Side-chain replacements in a nanobody directed at a DUF4326 domain

A phenylalanine on a glycine-rich loop is the most distinctive residue of this site on the DUF4326 domain-containing protein from a Nitrospinota bacterium. Nearby, helices present a mixture of hydrophobic and acidic side chains. All structures and effects on binding described here are a prediction model's presumably reasonable estimates, and none has been measured.

Target sequence: MDTTVVNLNDYLEEQGSGFLVRIDRMTKWGNPFRIGQDGDRDAVIEKYRRWLWKKIRNEEVDLYQLADLQGCDLGCHCHPLPCHGDVLARAAEWAARYLDGMPKEVGRGELGYALPEFNHPLA

Starting nanobody sequence: EVQLVESGGGLVQPGGSLRLSCAASGGTSDFLIVGWFRQAPGKEREFVAAIFEYSGSTAYADSVKGRFTISADNSKNTAYLQMNSLKPEDTAVYYCAKKSYGSGIDWGQGTLVTVSS

Co-folded model of the target and the binder:
Amino acid sequence: MDTTVVNLNDYLEEQGSGFLVRIDRMTKWGNPFRIGQDGDRDAVIEKYRRWLWKKIRNEEVDLYQLADLQGCDLGCHCHPLPCHGDVLARAAEWAARYLDGMPKEVGRGELGYALPEFNHPLA
Amino acid sequence: EVQLVESGGGLVQPGGSLRLSCAASGGTSDFLIVGWFRQAPGKEREFVAAIFEYSGSTAYADSVKGRFTISADNSKNTAYLQMNSLKPEDTAVYYCAKKSYGSGIDWGQGTLVTVSS
């Protein structure tokens, strides 16, 4: 996978070594489910996966912005522990493949109207 | 194998403008992200601006927001950095960077921008 998850505590933007996108709770990519309140680590990651894909199906996520995450360093505070960044990286790669397969005549503004409902990419 | 060539650097007065270009040649022409970084003498290289392939969205360092504009012309495999309201602290070597699918970041050789009266 060309998209990586990195730990913001270990990553310094001033080093200028890559294209960093923050995916913590300060951004729209953050996991709204909290360990403890919403389950253990595995449970909150699974809740995030279902929540993200529901938003994708409901056209509440800009697929072009999701696809842009492909190839970025996705900054969180949990890495190297499993986190929602792993889900987001897979979703970004799916979005890029989906958009690359679209007919050119559709146009960016028509994406949500022409799309069928999706299954999860790892069903 | 991808070669990135920056141009447009030079000497400019404070408050002036410059437009940098980054032309890509060789290798694959498909890029996921194109961006600019800069390195002032004695400092670490820092992010300046990026443009993303799918959305066309742009990102900027706080120090340049509102003054710099990144754009791309995919028909020419060229990215641009329009730099307005230049300040002495913008003095640096500016590097073009491109991220392609399945590879690391390709870097240009850099172009010097000097902002001085």
């Amino acid at each position: 996978m060309d998209t990586t998850v990195v730990n913001l505590n270990d990553y310094l933007e001033e080093q200028g070594s890559g294209f960093l996108v923050r995916i913590d709770r300060m951004t729209k990519w953050g996991n709204p489910f909290r360990i403890g309140q919403d389950g253990d680590r595995d449970a909150v990651i699974e809740k995030y996966r279902r929540w993200l894909w529901k938003k994708i199906r409901n056209e509440e996520v800009d697929l072009y912005q999701l696809a842009d995450l492909q190839g970025c360093d996705l900054g969180c505070h949990c890495h190297p522990l499993p986190c929602h960044g792993d889900v987001l990286a897979r979703a970004a790669e799916w979005a890029a493949r989906y958009l690359d397969g679209m007919p050119k005549e559709v146009g960016r503004g028509e994406l949500g109207y022409a799309l069928p409902e999706f299954n999860h990419p790892l069903a | 194998e991808v070669q990135l060539v920056e141009s447009g650097g030079g000497l400019v007065q404070p408050g002036g403008s410059l437009r940098l270009s980054c032309a890509a040649s060789g290798g694959t022409s498909d890029f996921l992200i194109v961006g600019w970084f800069r390195q002032a003498p004695g400092k670490e290289r820092e992010f300046v601006a990026a443009i993303f392939e799918y959305s066309g969205s742009t990102a900027y360092a706080d120090s340049v927001k509102g003054r710099f504009t990144i754009s791309a012309d995919n028909s020419k495999n060229t990215a641009y950095l329009q730099m307005n309201s230049l300040k002495p602290e913008d003095t640096a070597v500016y590097y073009c960077a491109k991220k392609s699918y399945g590879s690391g970041i390709d870097w240009g050789q850099g172009t010097l921008v000097t902002v001085s009266s």

Numbering runs sequentially along each chain, not by an antibody scheme. The phenylalanine is target F19, initially contacted by binder I33, F37, A50, K99 and I105. The binder's CDR2 meets the helices around target D68, and binder K99 forms a salt bridge with target D2. All replacements are in the binder and are made in the current lead, initially the starting nanobody.

The first design combines Y54P and S57R in CDR2. Binder Y54 lies against target Y64, A67, D68, A96, L99 and D100, hydrogen bonding to D68 through its backbone and also to D100; binder S57 only grazes target Q65 and D68. Computed binding goes down sharply, and the binder cannot be placed reliably. Proline removes both the ring and the backbone NH, a plausible cause, although the arginine may contribute.

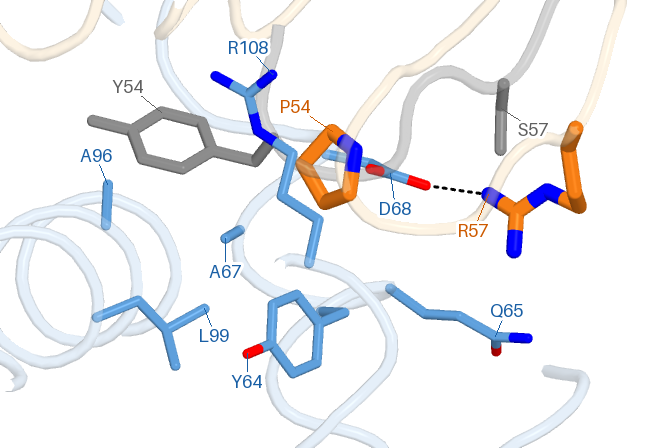
Y54P and S57R near target Y64, D68 and L99, with old side chains in gray, new ones in orange and target residues in blue. Only one of the repeated predictions is pictured each time, with dashes for its possible hydrogen bonds; the text follows the consensus of the predictions, so the two can differ.

Next, Y54N is paired with Y101W, which replaces a CDR3 tyrosine resting against target Q70. The predicted effect is strongly negative, again without a dependable binding mode. Asparagine probably cannot cover the hydrophobic surface that binder Y54 occupies, but its effect is not separable from the tryptophan's.

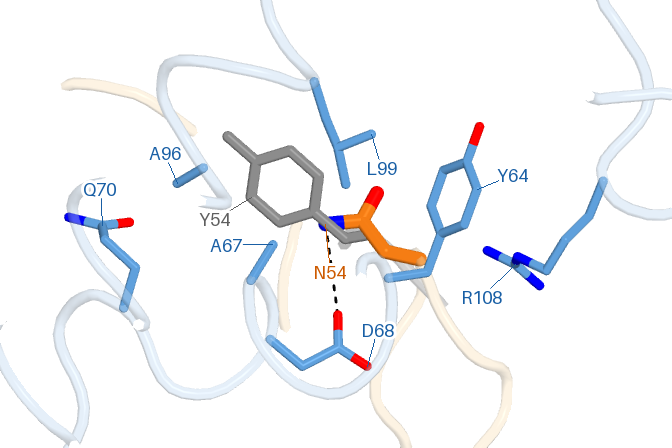
Y54N near target Y64, A67, D68 and L99.

L32E replaces a CDR1 leucine that leans on target Q70. Predicted binding is reduced. The glutamate keeps no consistent contact, while binder F37 gains one with target G18. A carboxylate is probably a poor substitute for nonpolar packing, particularly with target D2 nearby.

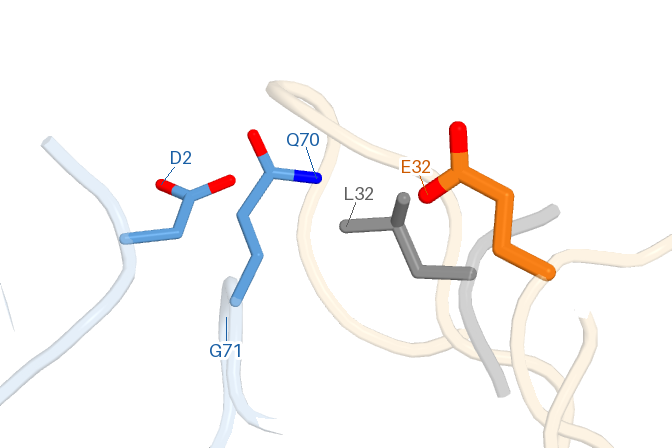
L32E near target D2, Q70 and G71.

L32T and Y54E together alter the contact with target Q70 and the ring lying among the helices. This design underperforms badly in silico, and its position on the target is uncertain. A glutamate at binder position 54 would bring negative charge toward target D68 and D100, though the threonine may also cost some packing.

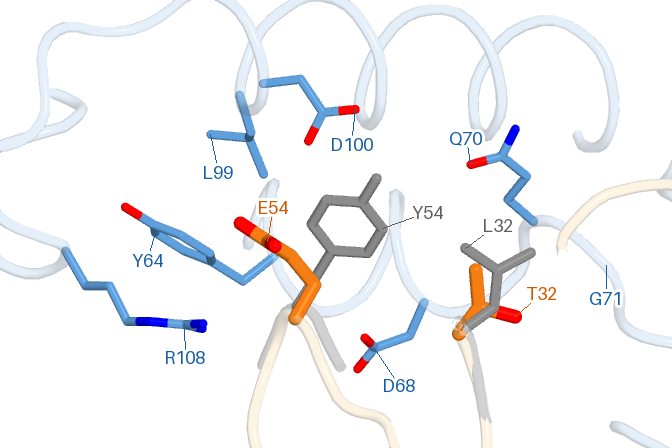
Y54E and L32T, laid onto the earlier design's pose, near target Y64, D68, Q70 and D100.

Y54S changes only the tyrosine that spans target Y64, A67, A96 and L99. Predicted binding is greatly reduced, and no trustworthy complex emerges. A small side chain bearing a hydroxyl evidently cannot stand in for the ring, whose loss could also suffice to explain the earlier paired results.

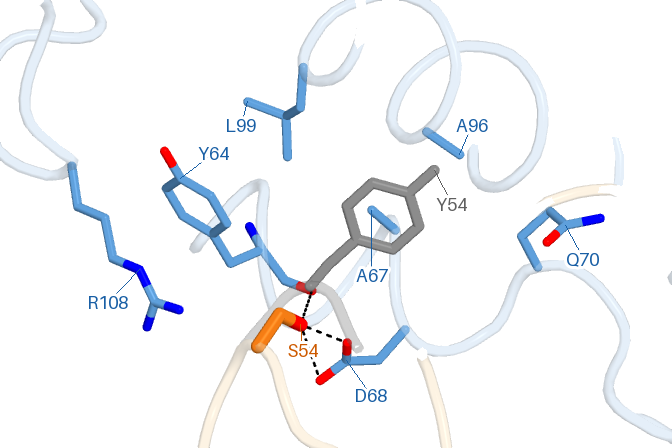
Y54S near target Y64, A67, A96 and L99.

G56P replaces a CDR2 glycine that has no regular contact with the target. Computed binding falls steeply, leaving the binder's placement unresolved. Lost contacts at this position cannot explain the result; proline may forbid a backbone conformation that positions binder Y54 and S55.

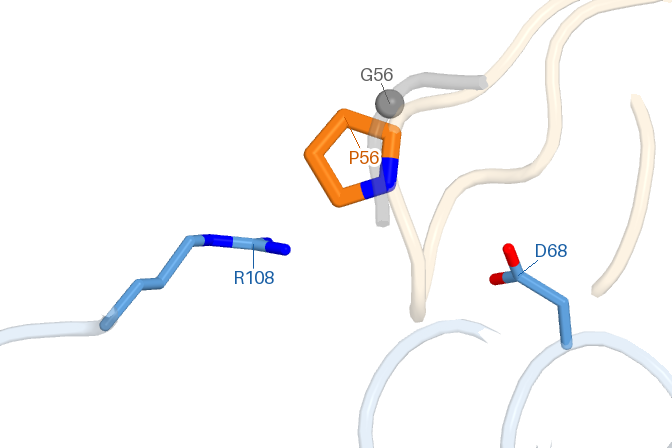
G56P, laid onto the earlier design's pose, near target D68 and R108.

L32A shortens the leucine beside target Q70. The predicted effect is negative. Alanine scarcely reaches Q70, although binder F52 picks up target V21. Together with L32E, this suggests that the position favors a sizeable nonpolar side chain.

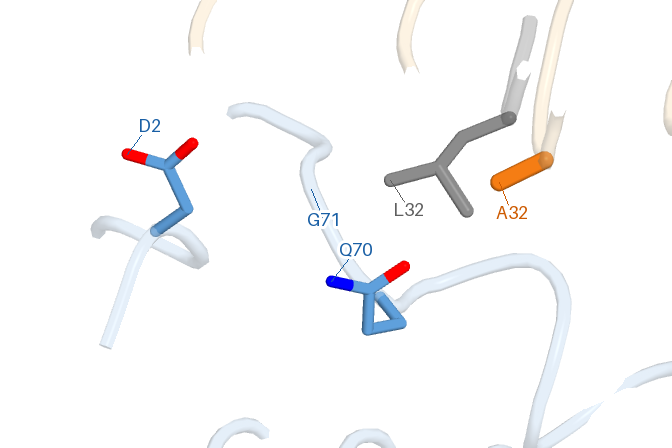
L32A near target D2, Q70 and G71.

Y54F removes the hydroxyl from the tyrosine that hydrogen bonds to target D100. Predicted binding is essentially unchanged, and the starting nanobody remains the current lead. Phenylalanine loses the D100 bond but retains target Y64, A67, A96 and L99 and the backbone bond to D68. The ring therefore appears to matter much more than its hydroxyl.

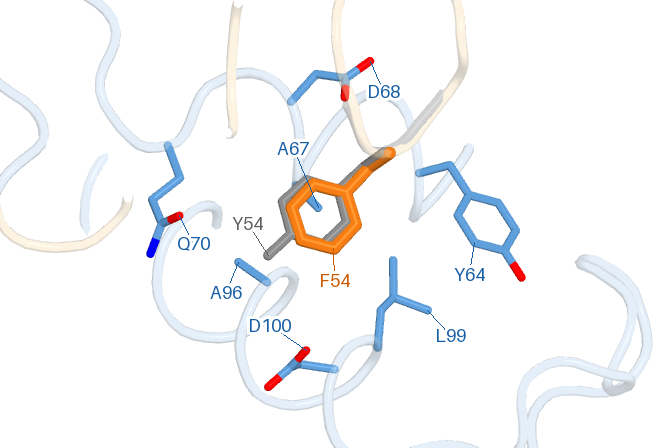
Y54F near target Y64, A67, L99 and D100.

I33V trims a CDR1 contact with target F19, and the accompanying G104P replaces a CDR3 glycine with no persistent target contact. The pair outperforms the current lead in silico and is carried forward. Valine still meets F19, and proline stays clear of the target. Elsewhere, binder E44 hydrogen bonds to target Q15, binder F52 reaches target V21, and binder A97 meets target F19. Proline may stiffen CDR3 usefully, but this design does not separate the two replacements.

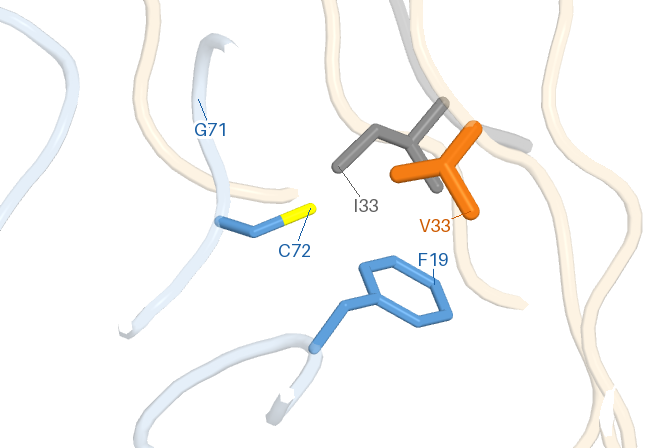
I33V near target F19, G71 and C72.

V34I and A97L enlarge two binder residues by target F19, the first marginally and the second directly in contact with it. Computed binding goes down substantially. Both keep those relationships, and binder I105 gains target S17, but binder L32 loses target Q70, binder E44 loses target Q15, and binder Y101 loses target D2. The extra bulk may disturb how the nanobody seats around F19.

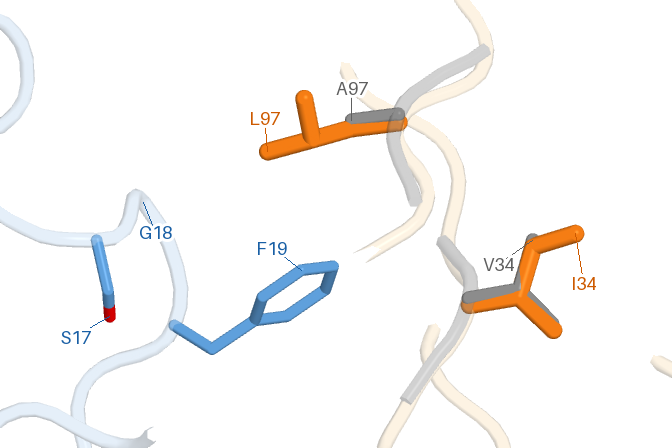
A97L and V34I near target S17, G18 and F19.

The next design joins E53G, at a glutamate that skims target D68, with Y101R, at a tyrosine lying against target D2 and Q70. Predicted binding is improved, and this becomes the current lead. The arginine hydrogen bonds to target Q70 and forms a salt bridge with target D100, while the glycine only brushes D68. Binder L32 and K99 gain packing against target D2, and the bond from binder E44 to target Q15 disappears. Both replacements make the binder less negative beside an acidic surface, so either or both could be responsible.

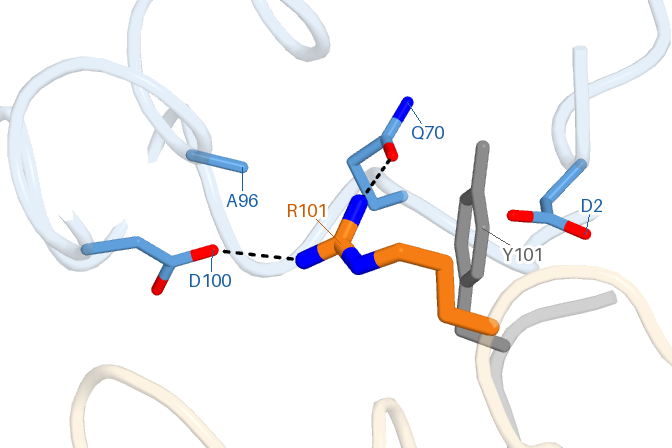
Y101R near target D2, Q70 and D100.

V33I restores the original isoleucine where binder V33 contacts target F19. Computed binding holds about level, so valine stays. Isoleucine additionally reaches target G71 and C72, while binder S55 loses target Q65. Either residue seems acceptable, which hints that G104P supplied the earlier gain, although the background has since changed.

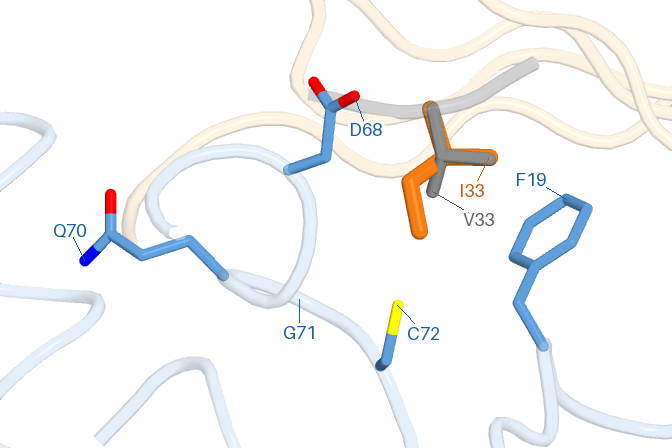
V33I near target F19, G71 and C72.

L32I alters the leucine touching target D2 and Q70, and S103D replaces a serine at the fringe of D2. The predicted effect is neutral, and neither is kept. Isoleucine retains only Q70, consistent with nonpolar bulk sufficing there, and the aspartate remains peripheral. Binder R101 loses its bond to target Q70 and approaches the like-charged target R97, while binder F52 and K99 lose packing on target C72 and D2, respectively, all without evident net cost.

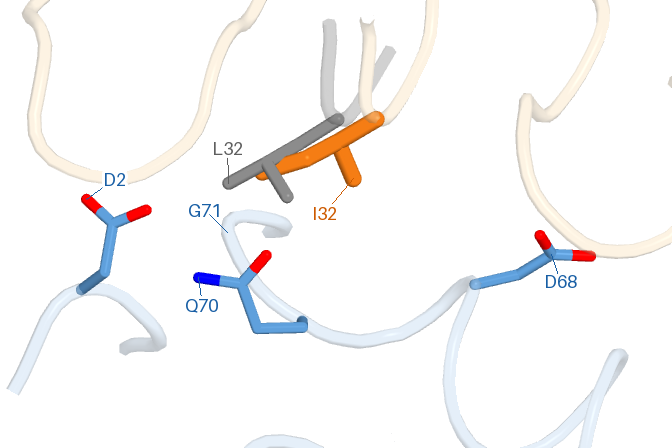
L32I near target D2, Q70 and G71.

S55G removes a CDR2 side chain that contacts target Y64 and Q65 and hydrogen bonds to D68; the serine's backbone also bonds to target D68 and R108. Predicted binding drops markedly. Glycine keeps only the backbone bond to D68. Binder L32 also loses target D2, and binder F37 and R45 lose target G16. The serine hydroxyl probably secures CDR2 on the aspartate, and glycine may loosen the loop as well.

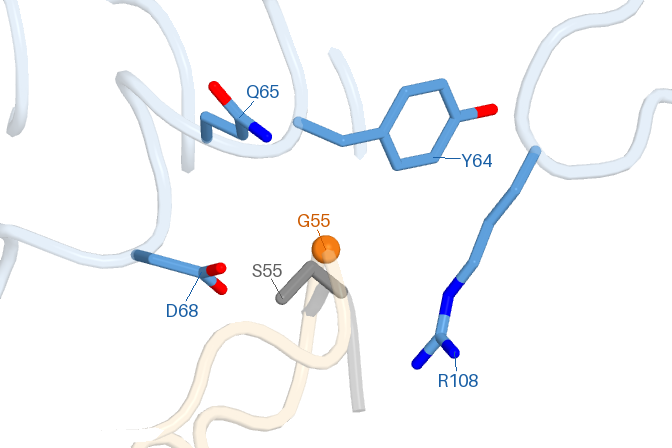
S55G near target Y64, Q65, D68 and R108.

I105T replaces a CDR3 isoleucine lying against target F19. Computed binding goes up, and the replacement joins the current lead. Threonine instead contacts target S17 and hydrogen bonds to its backbone. Binder F37 and R45 move from target G16 to E13, with R45 forming a salt bridge; binder L32 gains target G71, and binder Y54 loses packing against target D68. A small polar residue seems to suit the exposed backbone of this target loop.

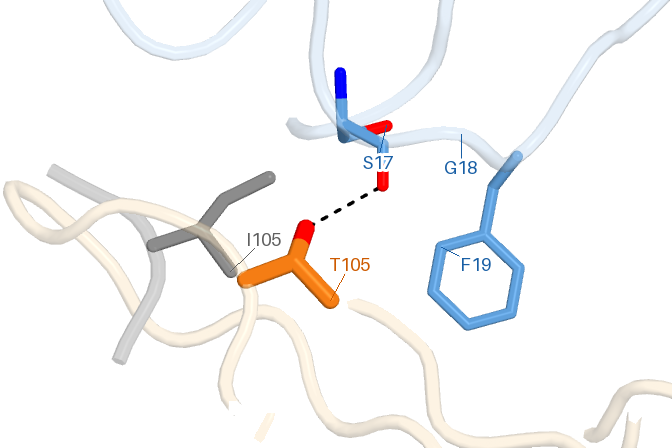
I105T near target S17, G18 and F19.

G35N and S100L replace binder residues that make only glancing contact with target F19 and D2, respectively. The design underperforms by a wide margin in silico. The binder settles in a different position, with the asparagine at the edge of target F19 and the leucine just reaching target S17. Binder F47 and F52 now meet F19 and binder Y54 regains target D68, but binder L32 loses all its target contacts. Either larger side chain may be incompatible with the previous fit.

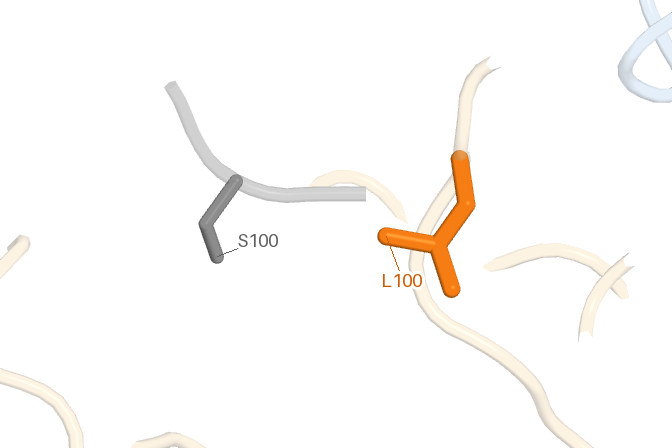
S100L, with the old binder laid onto the new pose and no target residue close enough to be drawn.

F52Y adds a hydroxyl to a ring contacting target V21, D68 and C72, while G102N replaces a glycine whose backbone bonds to target D2. Predicted binding shows little change, and the current lead stands. Both sets of contacts persist, plausibly because the ring and backbone are preserved. Binder Y54 regains packing against target D68, whereas binder L32 loses target D2 and G71, and binder K99 loses its packing against D2.

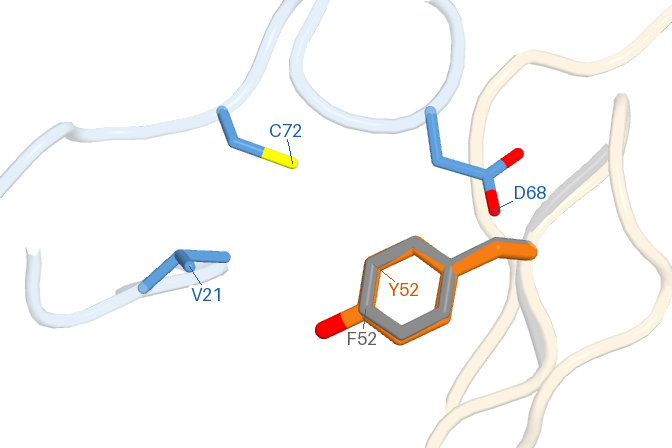
F52Y near target V21, D68 and C72.

The best design overall carries I33V, E53G, Y101R, G104P and I105T. Its interface is confidently modelled, and its predicted binding is greatly improved over the start.

Final nanobody sequence: EVQLVESGGGLVQPGGSLRLSCAASGGTSDFLVVGWFRQAPGKEREFVAAIFGYSGSTAYADSVKGRFTISADNSKNTAYLQMNSLKPEDTAVYYCAKKSRGSPTDWGQGTLVTVSS

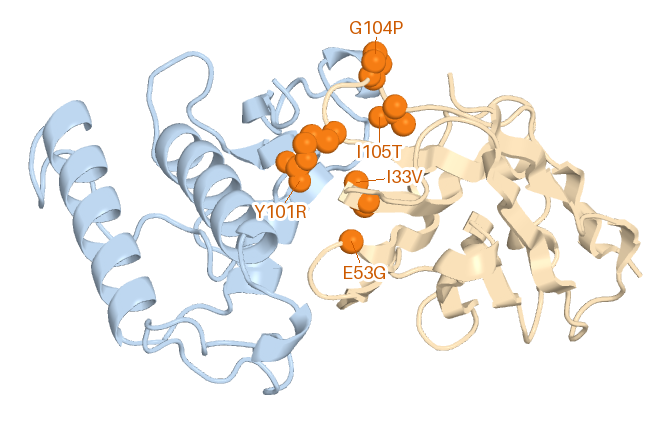
The final complex, with the target in pale blue, the binder in pale orange and side chains that differ from the start as orange spheres.

The predictions favor an aromatic ring at binder position 54, against target Y64, A67, A96 and L99, and a serine at 55 to hydrogen bond with target D68. They favor leucine or a similar residue at binder position 32, beside target Q70, and accept either tested aromatic at 52. Target F19 is accommodated by binder F37, A50, A97 and K99 with valine or isoleucine at 33, while threonine at 105 engages the backbone of target S17. The acidic target residues D2, E13 and D100 pair with binder K99, R45 and R101, respectively. Binder G53 and P104 belong to favorable pairs of replacements, although neither is tested alone. The predictions argue against nonaromatic residues at binder position 54, glycine at 55, proline at 56, alanine or glutamate at 32, and the paired enlargements at 34 and 97 or at 35 and 100.